The starting design was a nanobody that sat against a mostly helical face of a transglycosylase SLT domain-containing protein from Candidatus Vogelbacteria. All structures and binding effects described here were predicted by a model, and none is an experimental finding.

Target sequence: MLLANATAPLVTSNQPVIEKTLEQIIIDEANLAGVDGRLAVKVAFCESTLRQFDKETGEPLRGVHNPQDVGLFQINERFHLEASQKLGYDIYSLEGNIDYAVYLMKKDGLRHWKFSQPCWSQEGETIAKK

Starting nanobody: QVQLQESGGGLVQAGGSLRLSCAASGRTFRTYSMGWFRQAPGKEREFVAAVSRSGGLRYNADSVKGRFTISRDNAKNTVSLQMNSLKPEDTAVYYCAAREFLSRRAETYQYWGQGTQVTVSS

Co-folded model of the target and the binder:
Amino acid sequence: MLLANATAPLVTSNQPVIEKTLEQIIIDEANLAGVDGRLAVKVAFCESTLRQFDKETGEPLRGVHNPQDVGLFQINERFHLEASQKLGYDIYSLEGNIDYAVYLMKKDGLRHWKFSQPCWSQEGETIAKK
Amino acid sequence: QVQLQESGGGLVQAGGSLRLSCAASGRTFRTYSMGWFRQAPGKEREFVAAVSRSGGLRYNADSVKGRFTISRDNAKNTVSLQMNSLKPEDTAVYYCAAREFLSRRAETYQYWGQGTQVTVSS
């Protein structure tokens, strides 16, 4: 219903601008890569509540249970850092975390986020499949 | 599947500005992330800036942050690099490049333009 205006709008002198939310950025980047964008957003929400950075420290978000999990998609640096660097992604940046996650989803499906599957594989709590 | 052609290079005084443009041909421009790289004589090709498929994500190299702005126009199949506060060390051949996902590493890019020369005099 409400269009998201989570960030400050880009304003020109005569034109109001509706800025993309992080949700819409993830959707668009995933869909253009041939990955289900709604599902990608659910994974990011389940993994980090759509946060790349810790609000208090400004550092890349780390997992509470596994501090090697990084950022928006909780990409595990132990398993992925070297590969991501070879492909030119910076998983500690917002852009690199999104792009590397979408790369993995396109290549491997959602296997890397299997632990959060109970969260992202569920439709809303009210209605099950008909 | 995409062909790239840069334009807008030239000679400019230090402190000046230039706008580079990269025209892309092909129906799938929207599926590519776009980058600008540069190579000075005797140096390795280096990352300058990149923009995601949707235009919603942008990167800049630290050396050009605050001075250069990458943008794309998917309706016109172009990507641009606005270059302000130019310095002699910005002198290089500038290349437009494309790949499916963003990368700062030149060797991962599949498609390249022919390059446009930028010369910044002191």

Numbering is sequential along each chain, with no antibody scheme. In CDR2, Ser52, Arg53 and Ser54 hydrogen-bonded to target Glu29, while Leu57 and Tyr59 lay against target Glu95. In CDR3, Phe101 rested among target Ala33, Tyr89, Val102 and Tyr103, Glu100 formed a salt bridge with target Lys106, and Arg105 reached the backbone of target Gln85.

The first candidate carried Gly56Tyr and Leu57Phe in CDR2. Gly56 had only grazed target Ile25 and Glu29, and Leu57 had contacted Ile25 and Glu95. By the score it was far superior, and it became the incumbent. In a shifted pose, Tyr56 lay against target Lys20, Ile25 and Asp28, hydrogen-bonding to the last, while Phe57 added target Glu29, Leu94 and Ile98 to its contacts. The rings probably buried more nonpolar surface, though their contributions could not be separated.

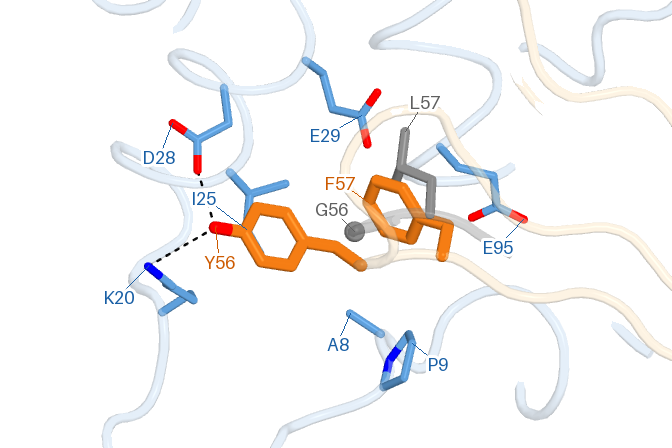
Gly56Tyr and Leu57Phe near target Ile25, Asp28, Glu29 and Glu95, with old side chains gray, new ones orange and target residues blue. Dashes in these pictures mark polar contacts in a single prediction; the description keeps to bonds found in a majority of the models.

Arg58Thr changed a CDR2 residue that had no lasting contact with the target. This candidate was superior by the score and was carried forward. Thr58 made no steady contact either, so the contacts did not explain the gain.

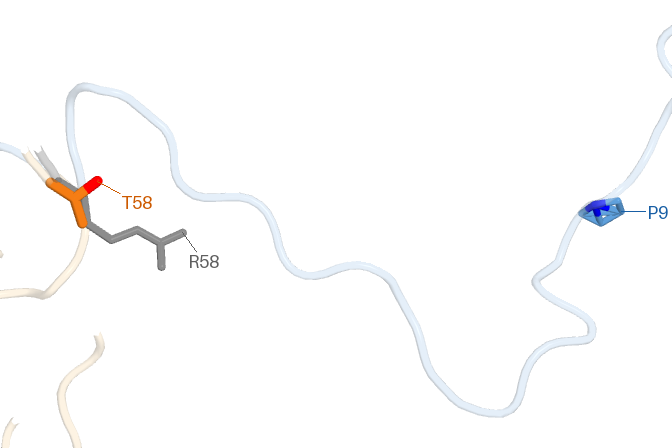
Arg58Thr, with target Pro9.

Ser54Arg, Tyr59Phe and Arg99Met came together. The old residues had hydrogen-bonded to target Glu29, Glu95 and the Leu87 backbone, respectively. The score placed this candidate far below the incumbent, and the model could not dock it with confidence. Removing three hydrogen-bonding groups at once may have been too costly.

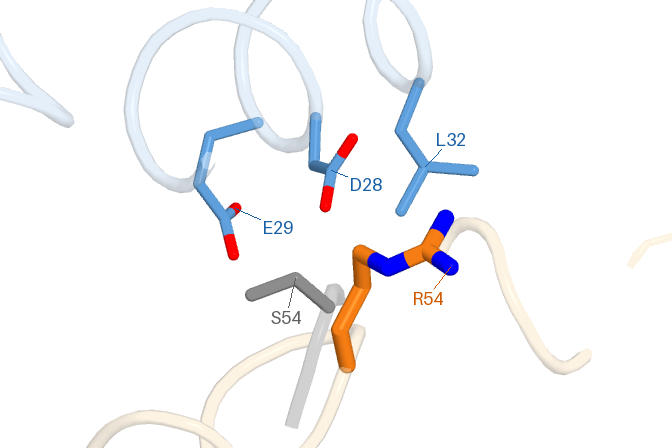
Ser54Arg, with target Asp28, Glu29 and Leu32.

Another candidate paired Phe57Lys with Leu102Arg in CDR3. Phe57 had covered the patch around target Ile25, Leu94 and Ile98, while Leu102 had touched target Glu95 and bonded through its backbone to target Asp99. The pair was far inferior by the score. No reliable pose emerged, perhaps because this surface needed nonpolar cover more than positive charge, despite its acidic residues.

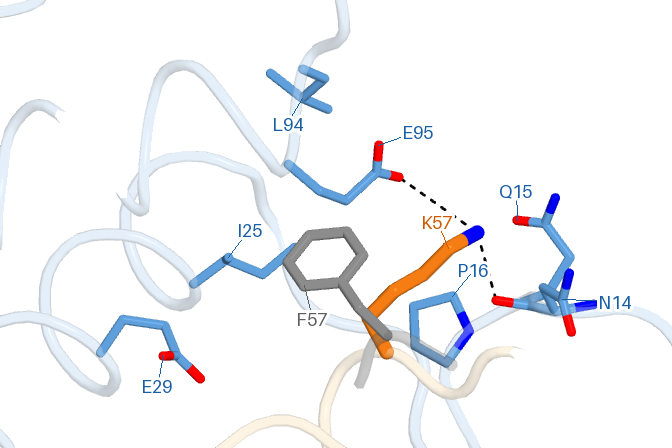
Phe57Lys, with target Ile25, Glu29, Leu94 and Glu95.

Ser54Phe, Arg99Asn and Phe101His altered the residues bonded to target Glu29 and Leu87, along with the ring that touched target Ala33, Tyr89, Asp99, Val102 and Tyr103. The result was far inferior by the score. The pose moved, and Phe54 lay on target Asp28, Glu29 and Leu32, while Asn99 lost steady contact. His101 bonded to the target Leu87 backbone but kept only Tyr89 of its former partners. Ser52 and Arg53 also lost hydrogen bonds to target Glu29, so new polar contacts elsewhere apparently failed to make up for disruption in both loops.

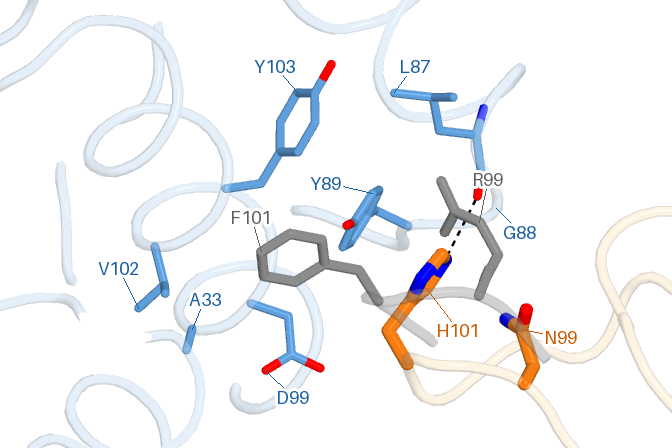
Phe101His and Arg99Asn, with target Leu87, Tyr89, Val102 and Tyr103.

Phe101Met was tried alone, replacing that same ring between target Ala33 and Tyr89. By the score, the candidate was far inferior. Met101 retained four of the ring's partners but missed target Ala33, and binder Glu100 stopped packing against target Lys106. A flexible chain, although nonpolar, probably filled the site less well than a broad, rigid ring.

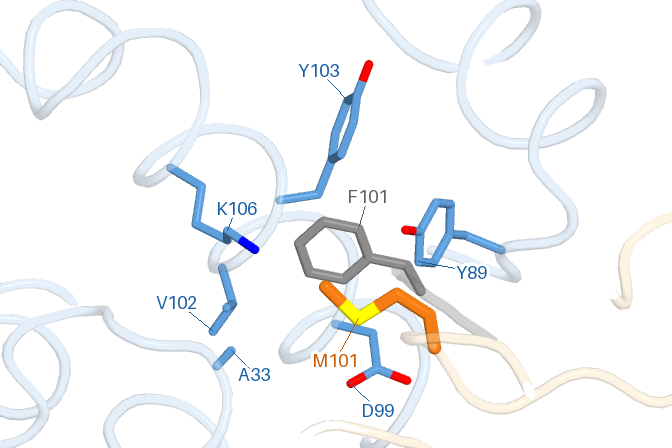
Phe101Met, with target Ala33, Tyr89, Val102 and Tyr103.

In CDR1, Ser33Ala removed a hydroxyl from a residue with no regular target contact. The candidate was about level with the incumbent by the score and was not kept. The alanine also stayed clear of the target, consistent with a position outside the interface.

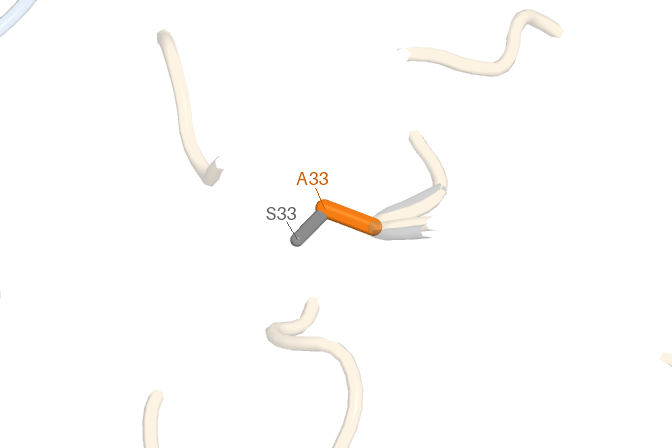
Ser33Ala, with no target residue near enough to draw.

Arg30Ser and Arg53Gln replaced two arginines that had leaned on target Leu32. Arg53, in CDR2, had also bonded to the backbone of target Glu29 and formed salt bridges with Glu29 and Asp99. The score judged the pair far inferior. Ser30 only brushed target Leu32, Gln53 kept that contact alone, and binder Leu102 lost its backbone bond to target Asp99. Losing the charge between two carboxylates was the likeliest cause, although neither mutation was isolated.

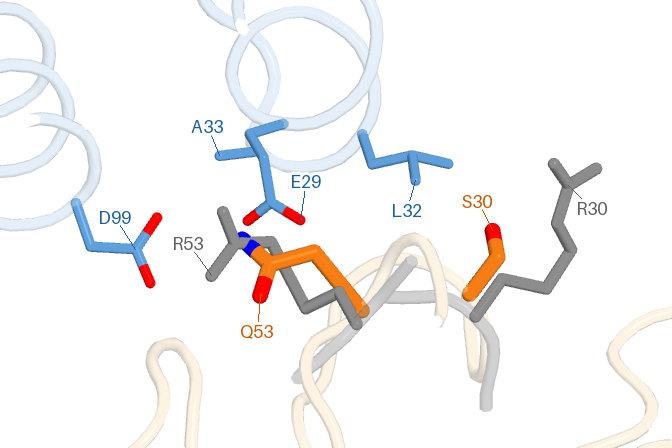
Arg30Ser and Arg53Gln, with target Glu29, Leu32, Ala33 and Asp99.

Tyr59Arg exchanged a CDR2 ring that had both lain against target Glu95 and hydrogen-bonded to it. This proved inferior by the score. Arg59 kept the packing and formed a salt bridge with the same glutamate. An ion pair competing with water may have been worth less than the tyrosine's flat face and hydroxyl.

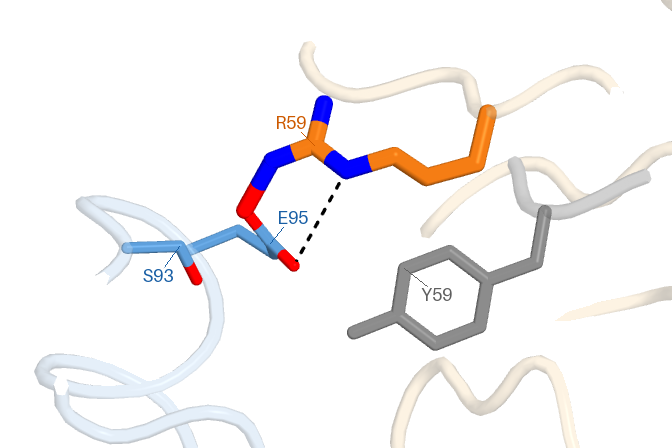
Tyr59Arg, with target Ser93 and Glu95.

Ser54Tyr and Phe57Tyr changed a hydrogen-bond partner of target Glu29 and the ring over target Ile25, Leu94 and Ile98. The candidate was far inferior by the score, and its placement was too uncertain to yield contacts. Bulk at position 54 may have crowded the target helix, as could also have happened with arginine and phenylalanine, or the new hydroxyl at 57 may have suited the nonpolar patch poorly.

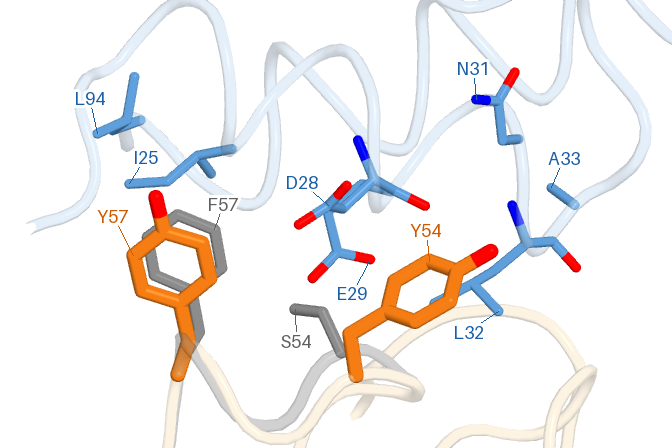
Ser54Tyr and Phe57Tyr, laid onto the incumbent's pose, with target Ile25, Asp28, Glu29 and Leu94.

Glu100Met replaced the CDR3 residue that had packed and paired with target Lys106. By the score it was neither superior nor inferior to any clear degree, and the incumbent stayed. Met100 lay against target Ala33 and Lys106, and binder Ser54 regained a backbone bond to target Glu29. The salt bridge seemed dispensable, or the new contacts offset its loss.

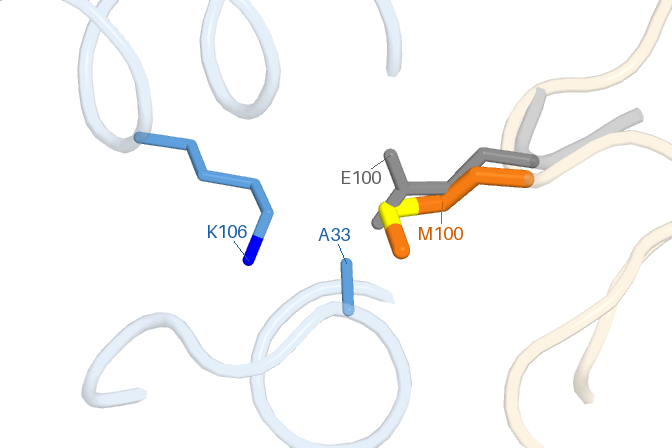
Glu100Met, with target Ala33 and Lys106.

Phe101Asn put a small amide in place of the ring lying among target Ala33, Tyr89, Asp99, Val102 and Tyr103. It came out far inferior by the score. Asn101 hydrogen-bonded to target Tyr89 and still touched Asp99, but lost the other three partners. As with methionine and histidine, poorer coverage of this largely nonpolar site was the probable cost.

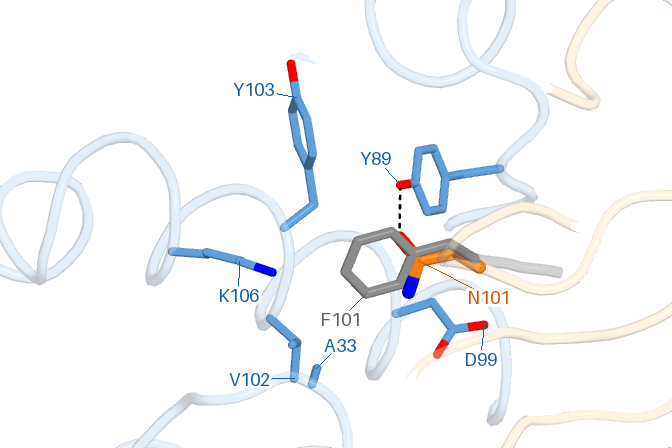
Phe101Asn, with target Ala33, Tyr89, Val102 and Tyr103.

The next candidate combined Phe57Leu, Ser103Ala and Arg105Asn. Phe57 had reached across to target Leu94, Ser103 had scarcely met target Gly88, and Arg105 had bonded to the backbone of target Gln85 and Lys86. Together they were far inferior by the score. Ala103 settled against target Gly88 and Asn105 kept both backbone bonds, but Leu57 fell short of target Leu94, and binder Tyr59 traded its bond with target Glu95 for one to the Gly96 backbone. Weaker CDR2 packing was a plausible cause, though the CDR3 mutations could have contributed.

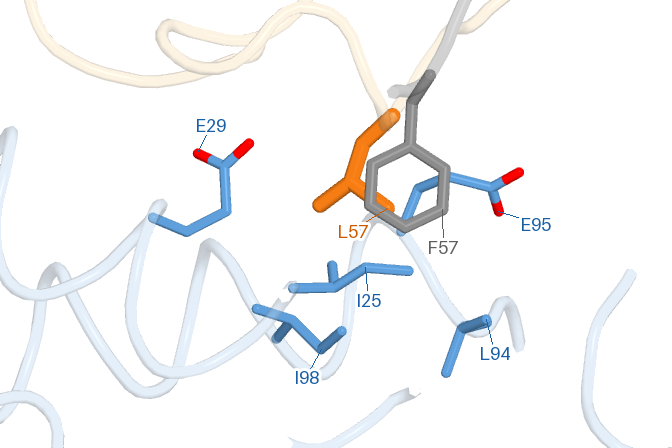
Phe57Leu, with target Ile25, Glu29, Leu94, Glu95 and Ile98.

Ser33Ala returned alongside Glu100Gln and Arg105Lys. Ser33 had sat away from the target, Glu100 had paired with target Lys106, and Arg105 had held the backbone of target Gln85 and Lys86. Superior by the score, this candidate became the incumbent. Gln100 stayed against target Lys106 and gained a hydrogen bond to the backbone of target Ala33. Lys105 kept the bond to target Gln85 and rested on Gly88. Since Ser33Ala alone had changed little, the gain probably came from one or both CDR3 mutations.

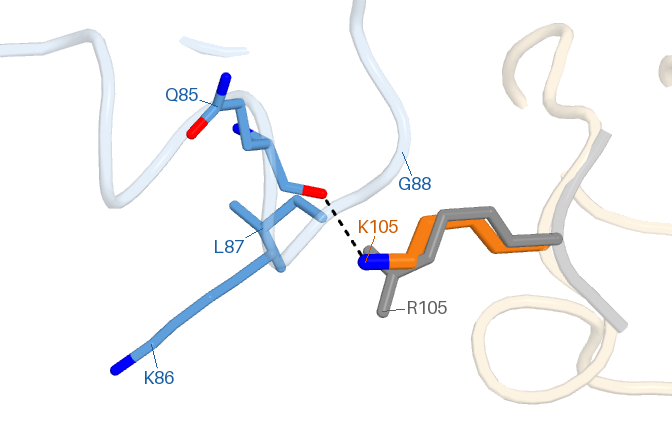
Arg105Lys, with target Gln85, Lys86, Leu87 and Gly88.

Phe101Met was then combined with Thr108Val, also in CDR3. Phe101 had still occupied its site between target Ala33 and Tyr89, and Thr108 had touched target Leu87. Against the new incumbent, the pair was far inferior by the score. Met101 kept only target Tyr89 and Tyr103, Val108 made just glancing contact, and binder Gln100 lost both of its partners. Given the earlier result with methionine alone, loss of the ring could have accounted for the drop.

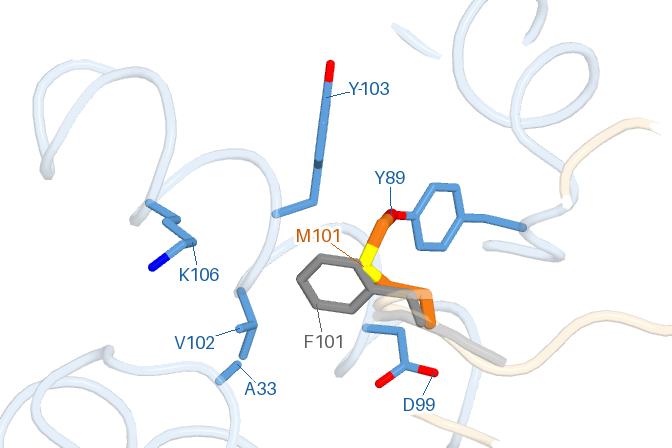
Phe101Met, with target Ala33, Tyr89, Val102 and Tyr103.

The best design overall carried Ser33Ala, Gly56Tyr, Leu57Phe, Arg58Thr, Glu100Gln and Arg105Lys. It was far superior to the start by the score, and its interface was predicted with confidence.

Final nanobody: QVQLQESGGGLVQAGGSLRLSCAASGRTFRTYAMGWFRQAPGKEREFVAAVSRSGYFTYNADSVKGRFTISRDNAKNTVSLQMNSLKPEDTAVYYCAARQFLSRKAETYQYWGQGTQVTVSS

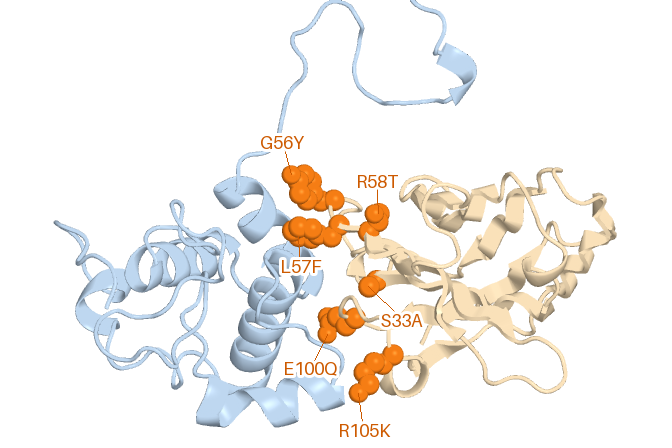
The final complex, with the target pale blue, the binder pale orange and side chains that differ from the start as orange spheres.

Against this target, the predictions favored two aromatic anchors. The best supported was binder Phe101, among target Ala33, Tyr89, Val102 and Tyr103, where flexible or polar replacements sharply lowered predicted binding. The other was Phe57 over target Ile25, Leu94 and Ile98, with Tyr56 beside it, though these were only changed in combinations. Around target Glu29, the model favored small hydrogen-bonding serines at binder positions 52 and 54, and Arg53 bridging to target Asp99. It preferred tyrosine to arginine at 59, and threonine to arginine at 58. In CDR3, the best design kept Arg99, Leu102 and Lys105 bonded to the target, while position 100 needed no charge and accepted glutamine or methionine. The predictions argued against bulky residues at 54, losing the charge at 53, and trading aromatic packing for a salt bridge or a lone hydrogen bond.